# Shaping a nanobody against GemA

A tryptophan on a helix of GemA, a protein from Hyphomicrobiales, was the most distinctive residue of this binding site, offering both a broad aromatic face and a hydrogen-bond donor. All structures here were predicted, and every verdict on binding was computed from their interfaces rather than measured.

Target sequence: MTPKQIALIKVAKRQLGLTDDQYRALLLWAGGVESAKDLDAAGFERVMGYLTRLGFKSDWSKRTFGNRPGMASPKQVDLIRDLWRDYSGADDDAALGRWLERSYGVSSLRFLDAPAAQKAITGLRAMTRRKVARTA

Starting nanobody: EVQLVESGGGLVQAGGSLRLSCAASGFTLRNYVAYWYRQAPGKEREWVAAITDRDIIKYADSVKGRFTISRDNSKNTVYLQMNSLKPEDTAVYYCNVIPFDLILGIPQYWGQGTQVTVSS

The predicted pose of the binder on its target:
Amino acid sequence: MTPKQIALIKVAKRQLGLTDDQYRALLLWAGGVESAKDLDAAGFERVMGYLTRLGFKSDWSKRTFGNRPGMASPKQVDLIRDLWRDYSGADDDAALGRWLERSYGVSSLRFLDAPAAQKAITGLRAMTRRKVARTA
Amino acid sequence: EVQLVESGGGLVQAGGSLRLSCAASGFTLRNYVAYWYRQAPGKEREWVAAITDRDIIKYADSVKGRFTISRDNSKNTVYLQMNSLKPEDTAVYYCNVIPFDLILGIPQYWGQGTQVTVSS
Repeated sequence: MTPKQIALIKVAKRQLGLTDDQYRALLLWAGGVESAKDLDAAGFERVMGYLTRLGFKSDWSKRTFGNRPGMASPKQVDLIRDLWRDYSGADDDAALGRWLERSYGVSSLRFLDAPAAQKAITGLRAMTRRKVARTA
Repeated sequence: EVQLVESGGGLVQAGGSLRLSCAASGFTLRNYVAYWYRQAPGKEREWVAAITDRDIIKYADSVKGRFTISRDNSKNTVYLQMNSLKPEDTAVYYCNVIPFDLILGIPQYWGQGTQVTVSS
């Protein structure tokens, strides 16, 4: 576990108002450990998934959906949002979702798998280049 | 009435065995992670063992190989089998149960403790 990952879990504990006893039980039940320092990568994701289900909201979990095997990575999600803003002129998740549905058959960025995310990145870059060439 | 009650403590000679019970009434243990703690006079409360609703069991290093935690949801009870007891195991033993799914909104509980005294 990195200090940043441990700090994120501690922020979640404070934000959700968990007592020390509740926090230890969560780490054991979801993470299989007694201390956040001992979490492995799978345990960290289980703990963060549970904290998110309890209502923890961070820029990481809200914006990137976290690490989900086979799905768009946090980096891919961030890049697609940035490319959509560059193309469309707005940070508009509803408009992005309509484009994704038409192009890739998914209703939102949350449901985009890793191969489709790479295709979306390539497509958005090409769309932006064509748009800039027209207005030049 | 909601209660969590420890029993099975007492006086035992070094090398002996005791089985502690932690019985719940008025609520079900199936939604809980269970803990045993102990507190010797003049010392801080110390974690001893933990068991989830699944196969996850953990022990403090000082009791590994000597103590066994278990649970029986049909009897609504958590147990601590204590073997090869030593004088340093002398303490008041407390049971604590904490819900593993906080969305349920159910409270945690502590027992009042049971005295274990190990004579040399």

Numbering runs sequentially along each chain and follows no antibody scheme. In the starting model, target Trp29 was surrounded by all three binding loops: Val33 from CDR1, Thr52, Asp53 and Arg54 from CDR2, and Phe100 from CDR3. Each round mutated the best design so far, called the parent.

## Round 1: I56F and F100S

The I56F and F100S changes hurt predicted binding. In the parent, binder Ile56 lay against target Leu28, while Phe100 packed against target Trp29 and hydrogen-bonded through its backbone to target Tyr50. The variant could not be placed confidently. Serine cannot replace an aromatic surface, although crowding at position 56 may also have contributed.

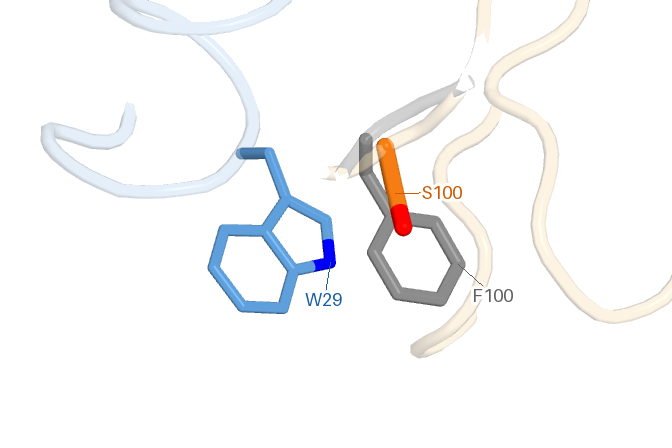
F100S overlaid on the parent pose, with the old side chain gray, the new one orange and target Trp29 blue. In every panel, a dashed line is a polar contact in that particular model; some don't hold up in repeat predictions, and the text doesn't count them.

## Round 2: Y35L and Y59R

With Y35L and Y59R in place, the binder was predicted to underperform the parent. Binder Tyr35 had rested on target Ala25 and hydrogen-bonded to its backbone, whereas Tyr59 only grazed target Glu34. No reliable pose emerged, possibly because leucine lacks the hydroxyl needed for that bond.

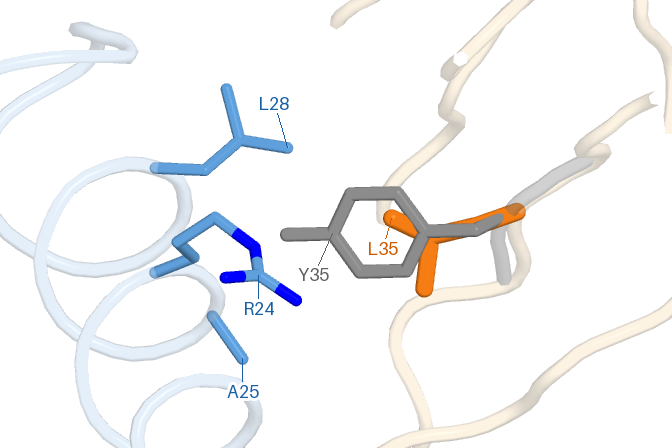
Y35L on the parent pose, with target Arg24, Ala25 and Leu28.

## Round 3: V33L and A50G

The computed binding outlook for V33L with A50G was likely negative. Binder Val33 had touched target Trp29, and Ala50 had just reached target Leu28. The variant's placement was uncertain. Leucine may have been too long beside the indole ring, or glycine may have loosened CDR2.

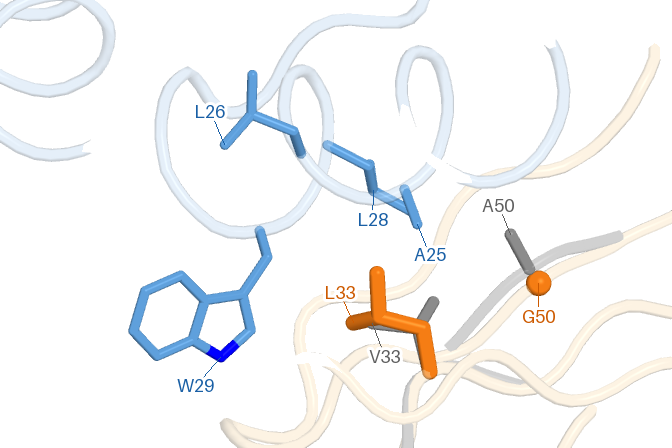
V33L and A50G on the parent pose, with target Leu28 and Trp29.

## Round 4: V33M and D53W

For the V33M and D53W variant, predicted affinity declined. Both original residues had met target Trp29, Val33 by packing and Asp53 by a hydrogen bond. The model gave no dependable pose. Adding bulk while removing a hydrogen-bond acceptor plausibly spoiled the fit around the ring.

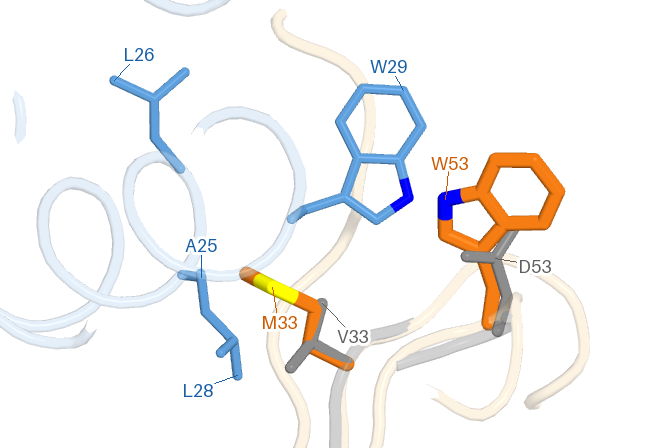
V33M and D53W on the parent pose, with target Ala25, Leu28 and Trp29.

## Round 5: I98F and L102F

Applied to the parent, I98F and L102F disfavored predicted binding. Binder Ile98 had covered target Asp21, Gln22 and Ala25, and Leu102 had packed against target Gln22 and Leu54. The new contacts could not be established, but rigid rings may have fitted these helical surfaces less well than aliphatic side chains.

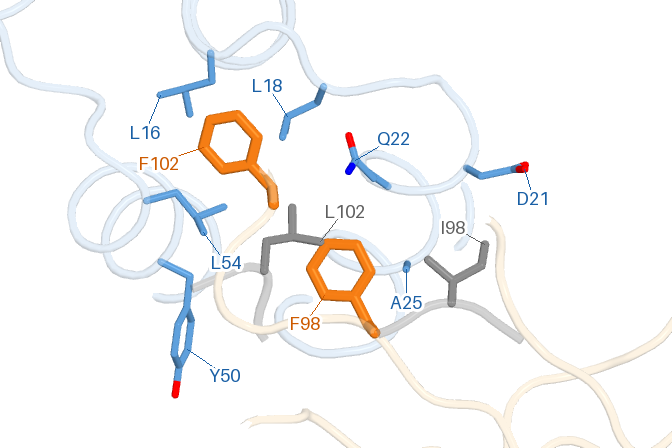
I98F and L102F, with target Asp21, Gln22, Ala25 and Leu54.

## Round 6: I57T and D101L

The I57T and D101L mutations hurt modelled binding. Binder Ile57 had made no consistent contact, and Asp101 had only brushed target Tyr50. The variant had no trustworthy pose, a result these sparse contacts did not explain.

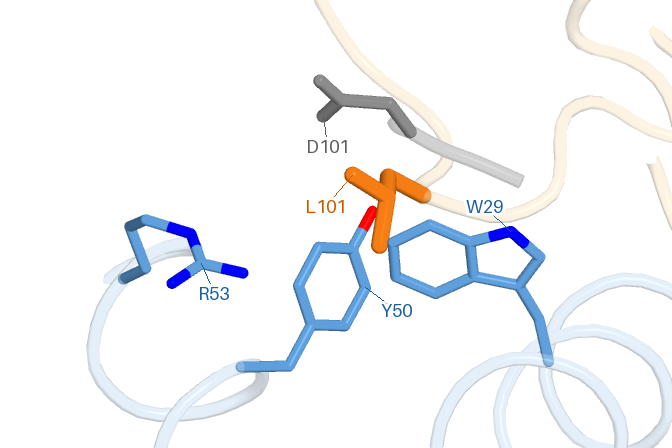
D101L on the parent pose, with target Trp29, Tyr50 and Arg53.

## Round 7: R54E and I98F

With R54E and I98F in place, the nanobody was expected to bind less well than the parent. Binder Arg54 had hydrogen-bonded to the backbone of target Trp29, a donor role that glutamate cannot fill. No pose was secure. I98F, beside target Ala25, had now appeared in two losing pairs, but never alone.

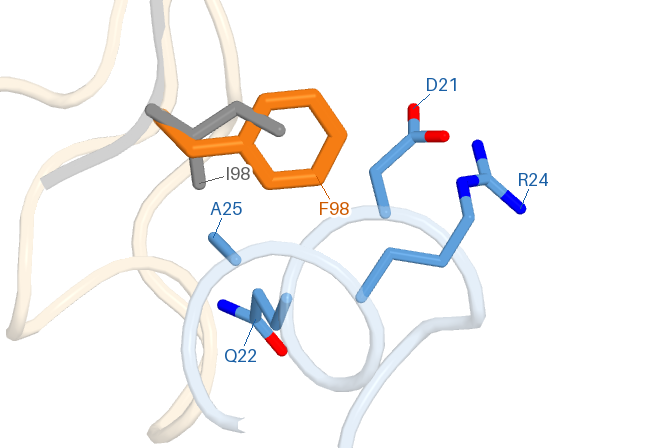
I98F on the parent pose, with target Asp21, Gln22, Arg24 and Ala25.

## Round 8: K58L and F100L

For K58L with F100L, the predicted binding outlook was unfavorable. Binder Lys58 had stretched across target Leu28 and Glu34, and Phe100 had adjoined target Trp29. The variant lacked a convincing pose. Losing either the positive charge near the glutamate or the ring beside the tryptophan could have been responsible. The starting design remained the parent.

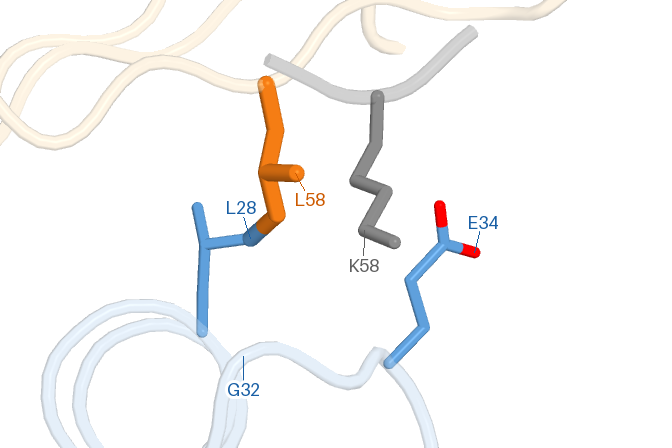
K58L, with target Leu28, Gly32 and Glu34.

## Round 9: I56V and I103W

For the I56V and I103W variant, predicted affinity improved greatly. Binder Val56 kept the contact with target Leu28. Ile103 had leaned on target Arg53 and Leu54, yet Trp103 made no persistent contact.

The pose shifted. Binder Asn31 now reached target Trp29, and Phe100 gained target Ala25 and Leu26. In exchange, binder Tyr35 lost its hydrogen bond to Ala25, and Ile98 left target Asp21 and Gln22. The gain may therefore have been indirect, through better seating of Phe100, and neither mutation could be credited alone. Both were carried into the new parent.

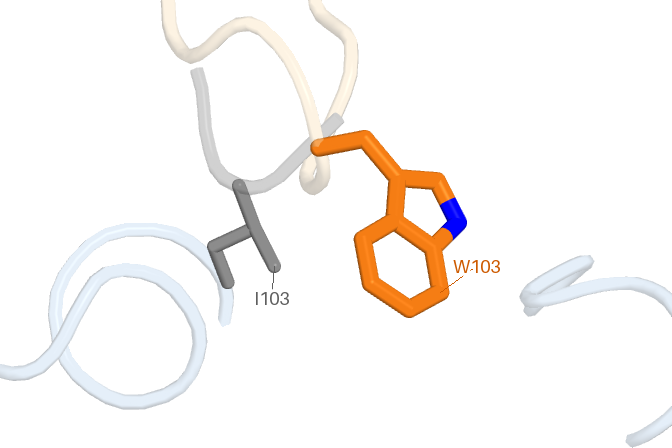
I103W, with the old binder laid onto the new pose and no target residue close enough to draw.

## Round 10: L102E and L104R

Applied to the new parent, L102E and L104R were about neutral for predicted binding. Binder Leu102 had packed against target Tyr50 and Arg53. Glu102 lost the former but kept the latter and formed a salt bridge with it, perhaps an even trade. Position 104 had no steady partner before or after. Neither mutation was kept.

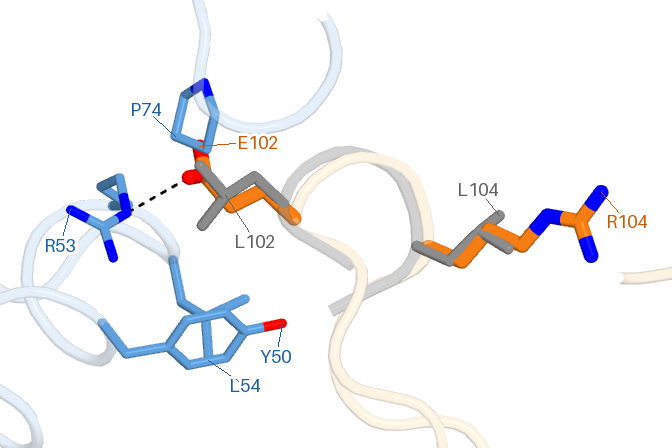
L102E and L104R on the new pose, with target Tyr50, Arg53 and Leu54.

## Round 11: V56I and D101S

The V56I and D101S changes severely hurt predicted binding. Binder Val56 had touched target Leu28, and the backbone of Asp101 had hydrogen-bonded to target Tyr50. The variant could not be positioned reliably. The contacts offered little explanation, since isoleucine had reached Leu28 before and serine retains the same backbone groups.

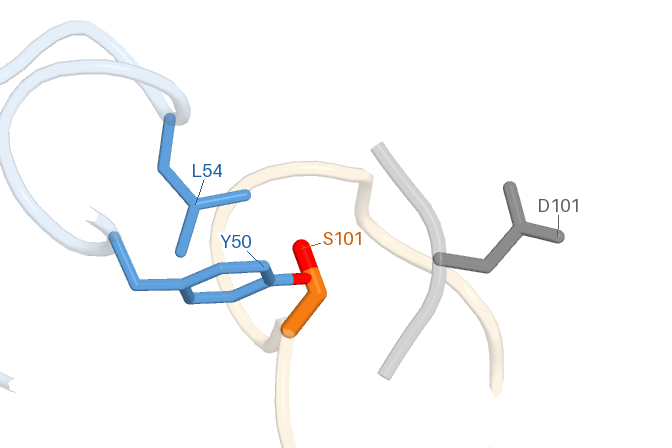
D101S on the parent pose, with target Tyr50 and Leu54.

## Round 12: D101S and W103I

With D101S and W103I in place, the binder was predicted to fall far short of the parent. Of the two original residues, only Asp101 had steadily engaged the target, at Tyr50, and the variant's pose was unresolved. Trp103 might have supported the loop's shape, but D101S, shared with the previous round, confounded that inference.

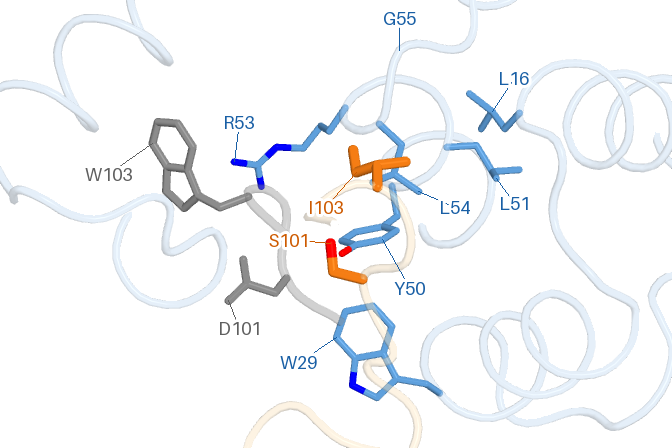
W103I and D101S on the parent pose, with target Tyr50, Arg53 and Leu54.

## Round 13: V56I and L104R

The computed binding outlook for V56I with L104R was likely neutral. Binder Ile56 met target Leu28 as valine had, and Arg104, like leucine, found no lasting contact. Either branched residue seemed acceptable at position 56, pointing tentatively to I103W as the source of the round 9 gain. The parent was retained.

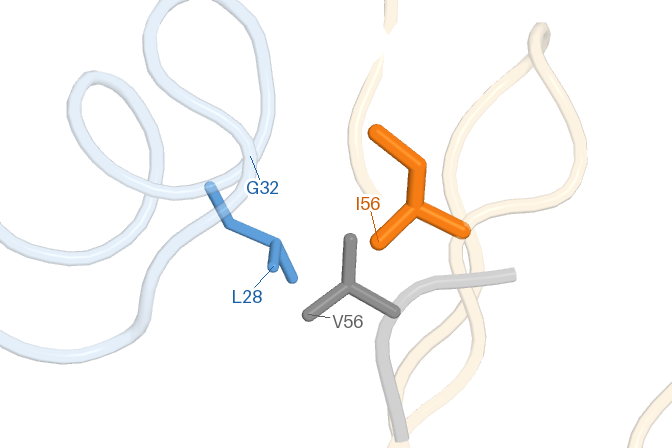
V56I, with target Leu28 and Gly32.

## Round 14: V33F and I98K

For the V33F and I98K variant, predicted affinity declined sharply. Binder Val33 had fitted against target Ala25 and Trp29, and Ile98 had also covered Ala25. No credible pose remained. Phenylalanine may have overfilled the space, or lysine may have put a charge against a nonpolar patch.

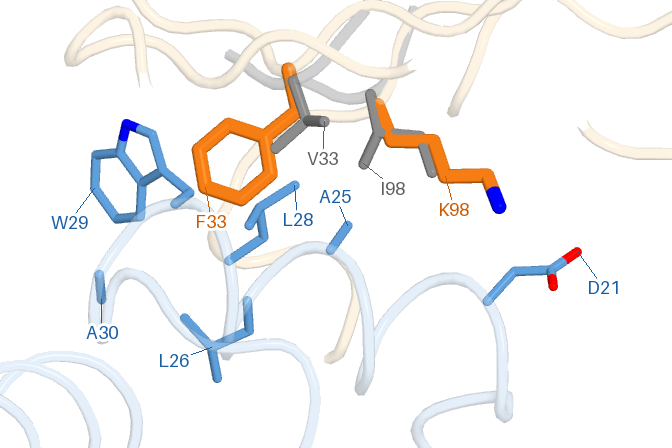
V33F and I98K on the parent pose, with target Asp21, Ala25 and Trp29.

## Round 15: D53Y and V56I

Applied to the parent, D53Y and V56I strongly disfavored modelled binding. Binder Asp53 had hydrogen-bonded to target Trp29, and Val56 had contacted target Leu28. The new arrangement was uncertain. Replacing a compact acceptor with a bulky ring seemed the likelier cause, since V56I had been tolerated in round 13.

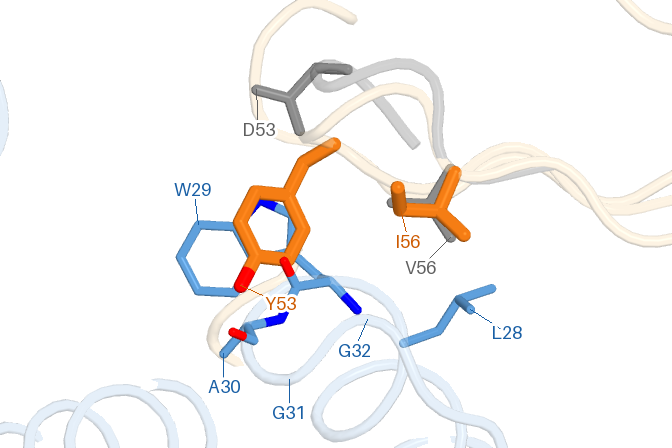
D53Y and V56I on the parent pose, with target Leu28, Trp29 and Gly32.

## Round 16: P99L and D101S

The P99L and D101S changes helped predicted binding. Neither proline nor leucine at binder position 99 held a steady contact, and Ser101 preserved the backbone hydrogen bond to target Tyr50. The gains lay at target Asp21, which regained packing from binder Ile98 and acquired a hydrogen bond from binder Gln108.

Removing proline's backbone constraint may have let CDR3 settle differently. D101S had belonged to two heavily losing pairs, so its effect probably depended on its companion. Both mutations passed into the new parent.

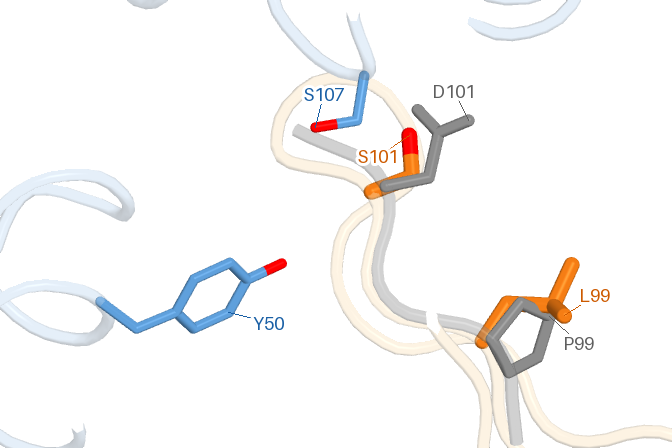
P99L and D101S on the new pose, with target Tyr50 and Ser107.

## Round 17: V33R and D53N

With V33R and D53N in place, the binder was predicted to underperform the parent by a wide margin. Binder Val33 had packed against target Ala25 and Trp29, with Asp53 hydrogen-bonded to the latter. The variant had no well-defined pose. Arginine was probably too large and polar here, and asparagine may have been a weaker acceptor.

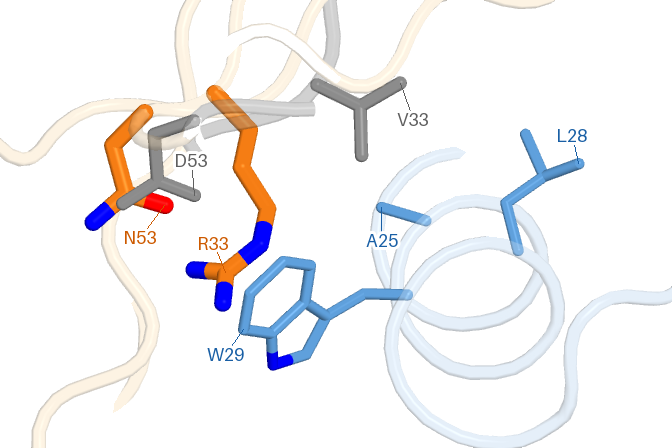
V33R and D53N, with target Ala25, Leu28 and Trp29.

## Round 18: F100L and G105L

The predicted binding outlook for F100L with G105L was likely negative. Binder Leu100 kept target Leu26, Trp29 and Tyr50, adding a backbone hydrogen bond to Tyr50, but lost Ala25. Gly105 had skimmed Tyr50, whereas Leu105 had no stable contact, and binder Ile106 left target Leu18. A smaller side chain at 100 or reduced flexibility at 105 could explain the decline. Neither mutation was kept.

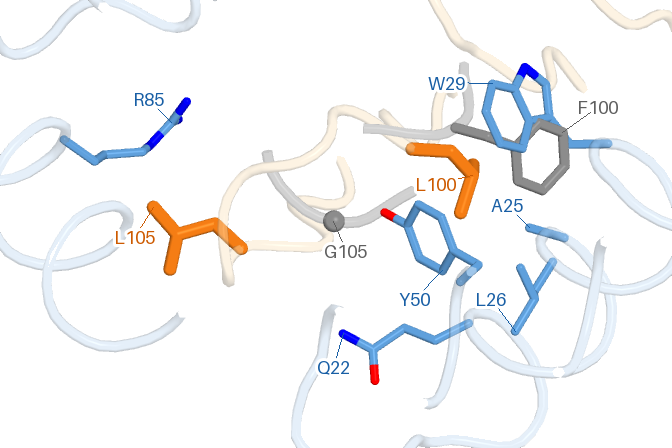
F100L and G105L, with target Ala25, Leu26, Trp29 and Tyr50.

## The resulting design: I56V, P99L, D101S and I103W

The best design came from round 16. Its predicted binding was far better than that of the starting nanobody, although its modelled interface was only moderately confident.

Final nanobody: EVQLVESGGGLVQAGGSLRLSCAASGFTLRNYVAYWYRQAPGKEREWVAAITDRDVIKYADSVKGRFTISRDNSKNTVYLQMNSLKPEDTAVYYCNVILFSLWLGIPQYWGQGTQVTVSS

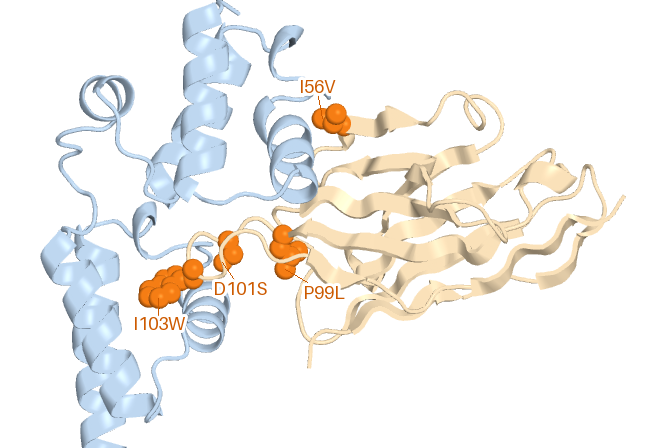
The final complex, with the target pale blue, the binder pale orange and the side chains that differ from the start as orange spheres.

## What GemA wanted from a binder

The predictions favored a close enclosure of target Trp29: a small hydrophobic residue at binder position 33, a compact acceptor at 53, a donor at 54 and an aromatic ring at 100, assisted by Asn31 and Thr52. Target Leu28 was covered by valine or isoleucine at 56 and by Lys58, which also reached target Glu34.

In CDR3, the favored design placed aliphatic Ile98 against target Asp21 and Ala25, Leu102 against target Tyr50, Arg53 and Leu54, and Ile106 against target Leu18, Gln22 and Leu54. Gln108 and the backbones of Ser101 and Ile106 supplied hydrogen bonds. Both improvements included a CDR3 residue without steady target contact, Trp103 or Leu99, suggesting that loop shape mattered too.

Because mutations always came in pairs, the cautions remain inferences. The predictions argued against enlarging binder position 33, replacing Asp53, reversing the charge at 54, putting a ring or a positive charge at 98, and removing the ring at 100.